Designing a minibinder against an Asgard C_GCAxxG_C_C family protein

The target is a C_GCAxxG_C_C family protein from the Asgard group, or possibly one domain of it. The site is a mostly helical surface with short connecting loops, mixing aromatic, aliphatic and charged side chains. All the structures and binding outcomes here come from computation, not measurement.

Target sequence: METDGELSFNCAESVIIKTRRDLQLDEIDTSCMQVASVLGGGIAGSGRVCGAVTGGVMCLGVLLGTTGTEIPAEFNRKRNQARNIIGRFLEDFATAWGTTTCRYLRAMDKGKREPAGTQRGEKNEGEFHCEEYVQWVFEWLKDYLNQ

Starting binder: QSYLEKLANRLKAFVKEFPDKISPSTINAIEKLIDSFDPDDEDDEAYDIRFRYFQRQAAKEVEEAESQ

The predicted pose of the binder on its target:
């Protein structure tokens, strides 16, 4: 659980890092981190799709997506199959949390009760908002791979 | 706090943030559900289903209102 202490990862980066490390998905490379780096705050801070969700979608894309080298029938079949699985992931997330939208999830998070130490501060503000979502996405991916 | 208490608090906070974007009938149903909720009640499944339903419904209503 040690961090570098110098980097603060967004929710998408956090899913990518945890999944690569703990599920041993070596296909996740620095290009995945570059993409994830701009997905925080609901895509570049816009409050849209939650970074934990887009991070999960990236992981599923790495596992299931097309490469552009397939013959047309295989390309279409693989893409449709991947989209069906990702659709289930999105539905499961929305069932668990109510929405995939970062801004709405943040509004819901204002109802959390925190123990002592919930004062405003740099350490508490950024890291605690998405930890539950990151963990949930990780568990979904883990369960998917173990089926 | 129990899992169901977390759901209730999340729903309360969401309604408080977007009161003008959720229909009065949905708000009223949410408030009645929260007021009737007893954390010591054995009927966890019924509350889980109702809280999950209203989480989705309220978020959908706000999204629709904002997309207009």
């Amino acid at each position: 659980m040690e961090t570098d202490g110098e980097l603060s990862f967004n929710c998408a980066e956090s899913v990518i890092i945890k999944t690569r490390r703990d599920l041993q998905l070596d296909e996740i490379d620095t290009s995945c981190m570059q993409v994830a780096s701009v997905l925080g705050g609901g895509i570049a801070g816009s409050g849209r799709v939650c970074g934990a969700v887009t991070g999960g979608v990236m992981c599923l894309g790495v596992l299931l997506g097309t490469t552009g080298t397939e013959i047309p029938a295989e390309f279409n079949r693989k893409r449709n199959q991947a989209r069906n699985i990702i659709g289930r992931f999105l539905e499961d997330f929305a069932t668990a949390w109510g929405t995939t939208t970062c801004r709405y999830l943040r509004a819901m998070d204002k109802g959390k009760r925190e123990p002592a130490g919930t004062q405003r501060g740099e350490k508490n503000e950024g890291e605690f908002h998405c930890e539950e979502y990151v963990q949930w996405v990780f568990e979904w991916l883990k369960d998917y791979l173990n089926q | 706090q129990s899992y169901l208490e977390k759901l209730a608090n999340r729903l309360k906070a969401f309604v408080k943030e977007f009161p003008d974007k959720i229909s009065p009938s949905t708000i009223n149903a949410i408030e009645k559900l929260i007021d009737s909720f007893d954390p010591d009640d054995e009927d966890d499944e019924a509350y889980d289903i109702r809280f999950r339903y209203f989480q989705r419904q309220a978020a959908k209503e706000v999204e629709e209102a904002e997309s207009q």

The binder has 68 residues and docks mainly through helices 1 and 3. Every residue numbered above 68 below is the target's, and the rest are the binder's. Each round edits the parent sequence, meaning the best design so far, and is judged against it.

Round 1 is A8I+F18Y+Q55R. A8 has no steady contact, F18 rests against the target's R103, Y104 and A107, and Q55 grazes A96, W97, G98 and M108. With these installed, the binder is predicted to be far inferior. It has no reliable docked position, so there are no new contacts to read. The added bulk at 8 or the hydroxyl at 18 may fit poorly, but no edit can be singled out.

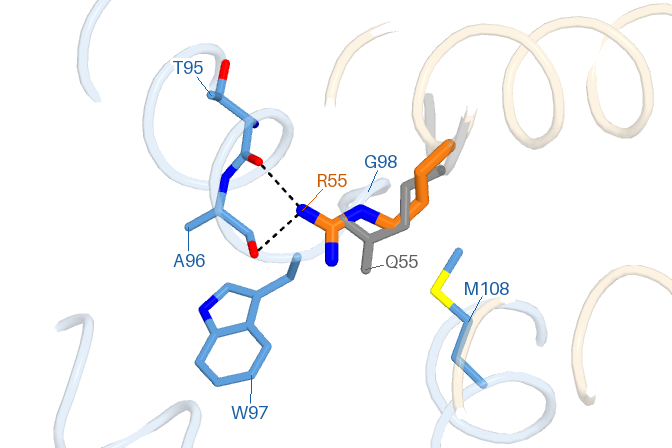
Q55R beside target T95 to G98 and M108, with the old side chain gray, the new one orange and target residues blue. Each close-up shows one of several predicted models, with close polar atoms joined by dashes; the description keeps to bonds found in a majority of the models.

Round 2 is Q1E+K21Y+V62I. Q1 makes no lasting contact, K21 sits near the like-charged target R103, and V62 leans on Y104. The change hurts predicted binding badly. E1 skims R113, Y21 holds nothing and I62 still meets Y104, but helix 3 loses its R56–T95 hydrogen bond and its A59–T99 and E63–Y104 packing. Perhaps the larger isoleucine nudges that helix away.

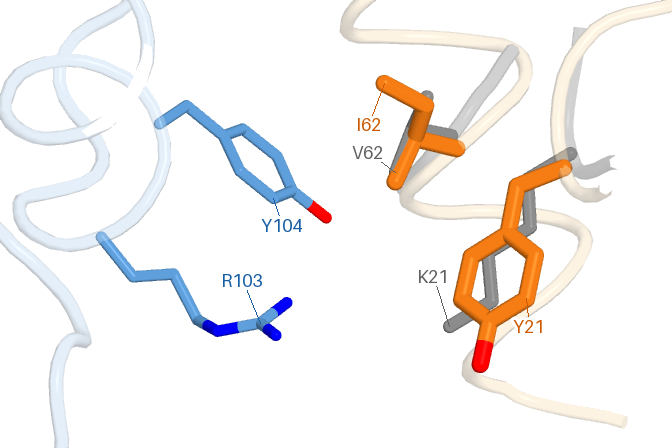
V62I and K21Y with target R103 and Y104.

Round 3 is R52H+E63V+E66D. R52 brushes the target's T95 and A96, and E63 lies against Y104. E66 forms a salt bridge with R103 and both hydrogen-bonds to and packs against Y104. By the model's reckoning, this variant is a much weaker binder than the parent sequence. Its placement is uncertain. Aspartate keeps the charge at 66 but is a carbon shorter, and may not reach both partners.

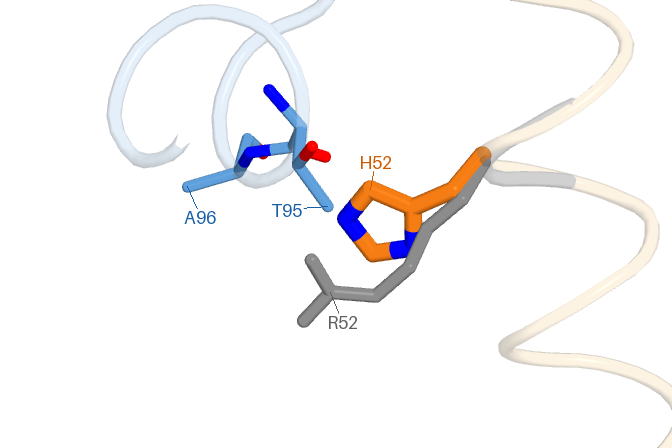
R52H, overlaid on the parent's pose, with target T95 and A96.

Round 4 is A13G+F14M+E66V. A13 touches the target's K110, F14 nestles among Y104, A107 and M108, and E66 holds R103 and Y104. Relative to the parent sequence, the predicted interaction is far weaker. No dependable complex emerges. Glycine tends to loosen helices, methionine lacks a flat ring and valine cannot form a salt bridge, so all are plausible causes.

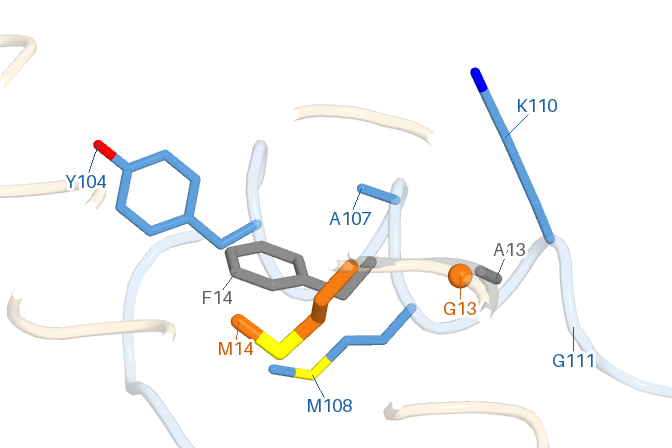
F14M and A13G, overlaid on the parent's pose, with target Y104, A107, M108 and K110.

Round 5 is N9D+F14L+A59Y. N9 lies on the target's G111, F14 on the patch around Y104 and M108, and A59 on T99. Swap these in and the modelled binder ends up much weaker, with no settled pose. Leucine may underfill the space at 14, while tyrosine may overfill the space at 59.

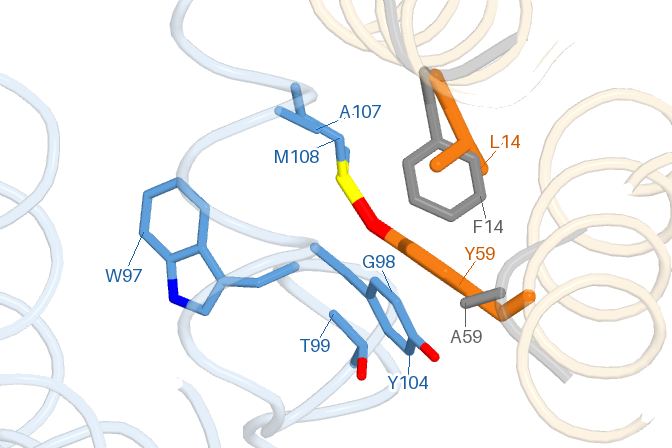
A59Y and F14L with target T99, Y104, A107 and M108.

Round 6 is F14L+R56G+E66D. Besides the F14 and E66 contacts already described, this involves R56, which pairs with the target's E91, touches A94 and hydrogen-bonds to T95. With these installed, the binder is expected to prove far inferior. The model cannot place it with confidence, possibly because side chains shrink at several separate contact points together.

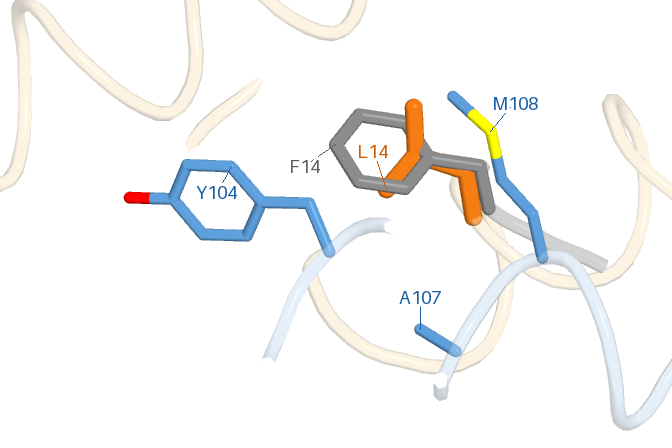
F14L with target Y104, A107 and M108.

Round 7 is F14Y+E17Y+R52Q. F14 sits in its hydrophobic patch, E17 touches the target's A107 and pairs with K110, and R52 lightly meets T95 and A96. The change is very damaging to computed binding, and the docking is unresolved. Y17 gives up a charge pair, and Y14 may push a hydroxyl into nonpolar surroundings.

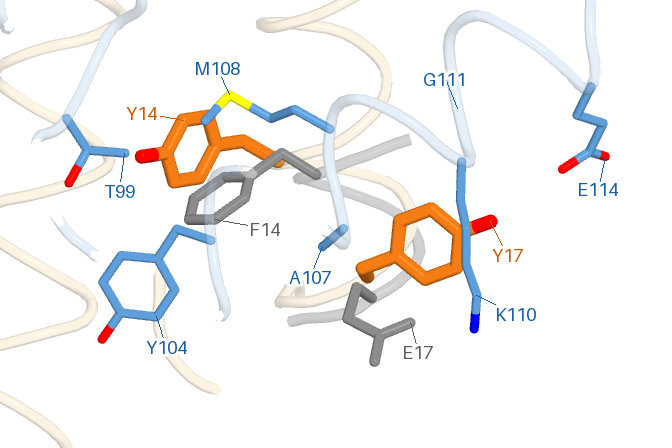
F14Y and E17Y with target Y104, A107, M108 and K110.

Round 8 is E17L+F18M+R56L. E17 and R56 pair with the target's K110 and E91 respectively, and F18 covers R103, Y104 and A107. The model rates this variant a far weaker binder than the parent sequence and finds no convincing arrangement. Leucines facing charged residues are probably a poor trade for salt bridges, and a ring is lost too.

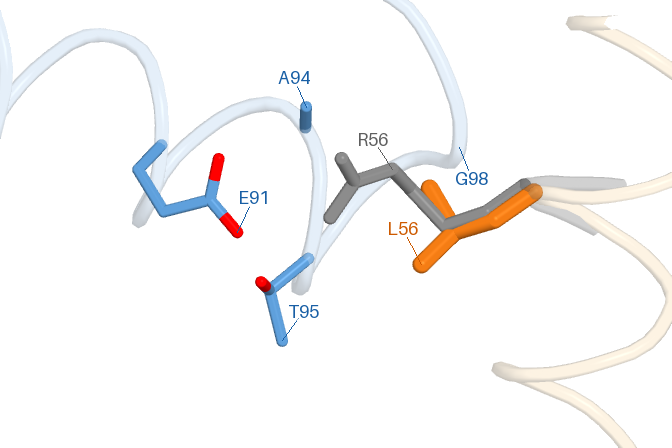
R56L, overlaid on the parent's pose, with target E91, A94 and T95.

Round 9 is A13I+F18Q+R52N. A13 meets the target's K110, F18 lies by Y104 and its neighbors, and R52 grazes T95 and A96. Relative to the parent sequence, these make the modelled interaction much weaker, leaving no trustworthy pose. Isoleucine may crowd a close approach, and glutamine is a polar substitute for a hydrophobic ring.

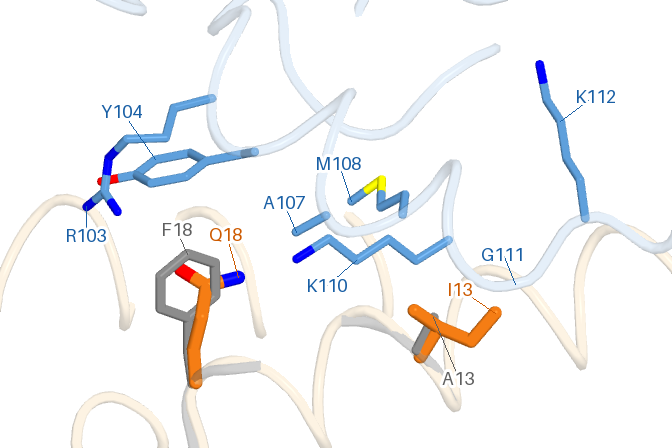
F18Q and A13I, overlaid on the parent's pose, with target R103, Y104, A107 and K110.

Round 10 is R10T+E63S+E66V. R10 hydrogen-bonds to the backbone of the target's W97 and lies along W97 and M108, while both glutamates touch Y104 and E66 also pairs with R103. Swap these in and predicted binding falls steeply. The binder has no clear seat, likely because the short, uncharged replacements cannot span the same gaps.

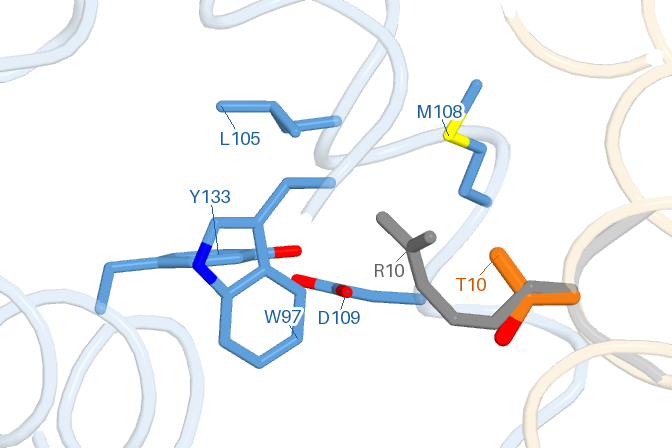
R10T, overlaid on the parent's pose, with target W97, M108 and D109.

Round 11 is K6D+K16D+K21H. K6 and K16 have no steady contacts, and K21 is close to the target's positive R103. With these installed, the binder is predicted to be superior, and it becomes the parent sequence. None of the new residues holds the target steadily, so direct contacts don't explain the gain. A more negative binder may suit a site bearing R103, K110, K112 and R113. Relieving repulsion at 21 could contribute, although round 2 also removed that lysine and fared poorly.

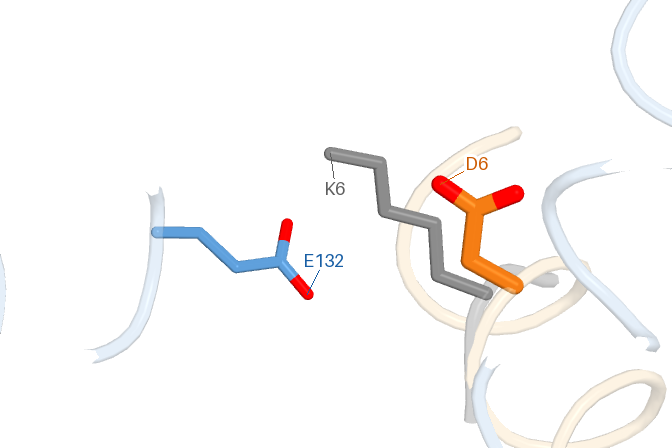
K6D with target E132.

Round 12 is Q55R+A59V+E61D. Q55 only skims the target's A96 to G98 and M108, A59 touches T99, and E61 has no steady partner. The change helps predicted binding, and all these edits are carried forward. R55 hydrogen-bonds to the backbone of T95, A96 and W97 and lies against W97, G98 and M108. V59 reaches Y104 as well as T99, while D61 stays clear of the target. R10 lets go of W97 and Y133 and gains a salt bridge with E132.

Arginine suits exposed backbone carbonyls because it can donate hydrogen bonds to several at once, and valine plausibly fills a gap that tyrosine would overfill. Neither is isolated here. Q55R also appeared in round 1, so its effect apparently depends on the accompanying edits or the parent.

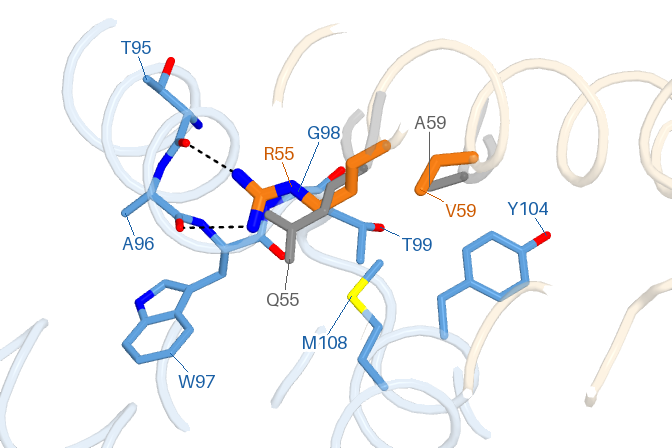
Q55R and A59V with target T95 to T99, Y104 and M108.

Round 13 is Q1L+A13K+E66F. Q1 is free of the target, A13 touches K110, and E66 holds R103 and Y104. By the model's reckoning, this variant binds far more weakly than the parent sequence. L1 finds no partner, K13 only grazes A107 to G111, and F66 hardly meets R103 or Y104. R10 regains a hydrogen bond to Y133, but the N9–G111, R10–K112 and V59–T99 packing disappears. Lysine probably sits badly beside K110, and phenylalanine cannot replace glutamate's polar bonds.

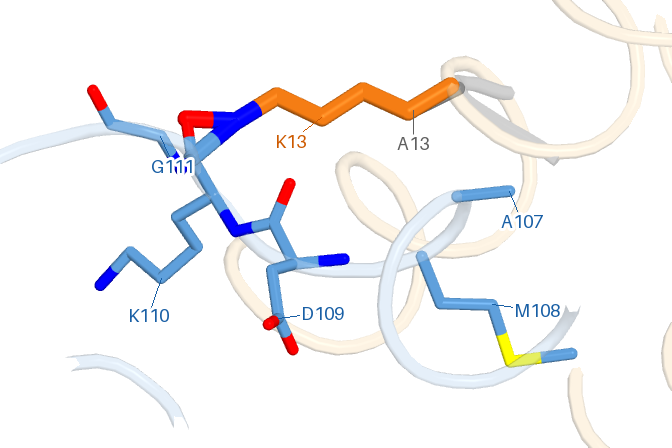
A13K with target A107 to G111.

Round 14 is R10F+R55Y+E63L. R10 now pairs with the target's D109 and E132 and touches M108 and the like-charged K112. R55 grips the T95 to W97 backbone, and E63 rests on Y104. Relative to the parent sequence, the computed interaction is far weaker, with no well-defined pose. Aromatic rings seem poor stand-ins for the arginines' charge and hydrogen bonding.

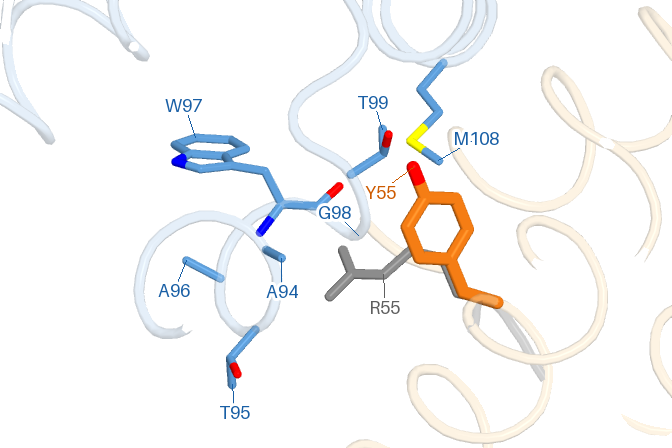
R55Y, overlaid on the parent's pose, with target T95 to G98 and M108.

Round 15 is D6Q+E63N+E66I. D6 brushes the target's K112 and R113, E63 touches Y104, and E66 bonds to R103 and Y104. Swap these in and the binder is expected to end up much weaker. Its position is again uncertain. Each edit removes a negative charge near basic target residues, which may account for the loss.

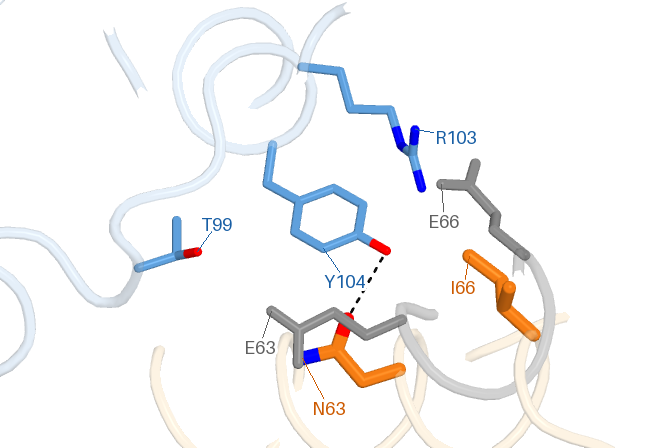
E66I and E63N with target T99, R103 and Y104.

Round 16 is D6Q+R10Y+R55Q. D6 lies near the target's K112 and R113, R10 pairs with D109 and E132, and R55 holds the T95 to W97 backbone. With these installed, the binder is predicted to be far inferior. Q6 skims E132, and Y10 rests on M108, G111 and K112 without salt bridges. Q55 bonds to the W97 and G98 backbone and touches G98 and M108. F18 gains contact with A107 and R52 a bond to the A96 backbone, but these apparently cannot make up for losing the arginines and D6.

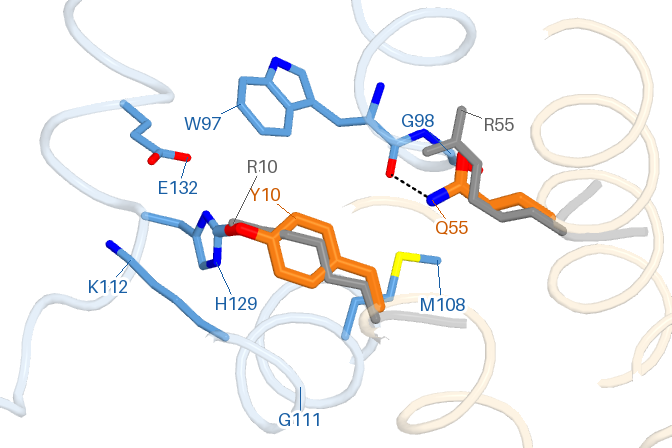
R10Y and R55Q with target W97, G98, M108, K112 and E132.

The best design comes from round 12 and carries K6D+K16D+K21H+Q55R+A59V+E61D. It is predicted to bind far better than the start, with a confidently modelled interface.

Final binder: QSYLEDLANRLKAFVDEFPDHISPSTINAIEKLIDSFDPDDEDDEAYDIRFRYFRRQAVKDVEEAESQ

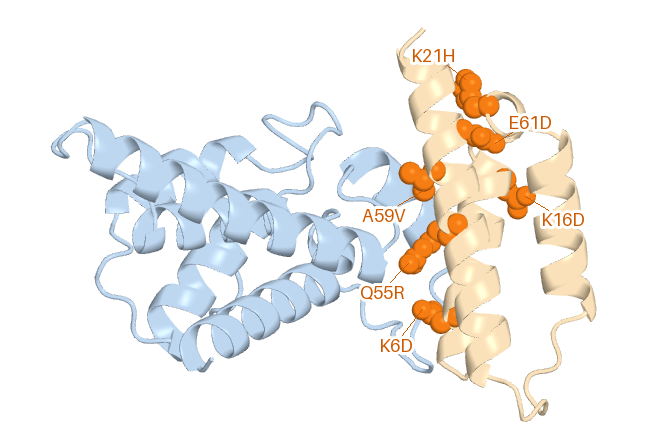
The whole final complex, with the target pale blue, the binder pale orange and side chains that differ from the start as orange spheres.

So what does this target want? Every round combined edits, so these preferences are inferences. The predictions favor surrounding the target's Y104 with phenylalanines at binder positions 14 and 18, valines at 59 and 62, and glutamates at 63 and 66, with F14 also covering M108. They favor long acidic side chains at 17 and 66 to meet K110 and R103, arginine at 10 for D109 and E132, and arginine at 55 for the T95 to W97 backbone. R52 adds a backbone bond to T95, and N9 and a small A13 fit against G111 and K110. Fewer lysines around the interface also look helpful.

The predictions disfavor replacing the phenylalanines, shortening or neutralizing E66, putting bulk or positive charge at 13 or a large ring at 59, and trading salt bridges for hydrophobic side chains.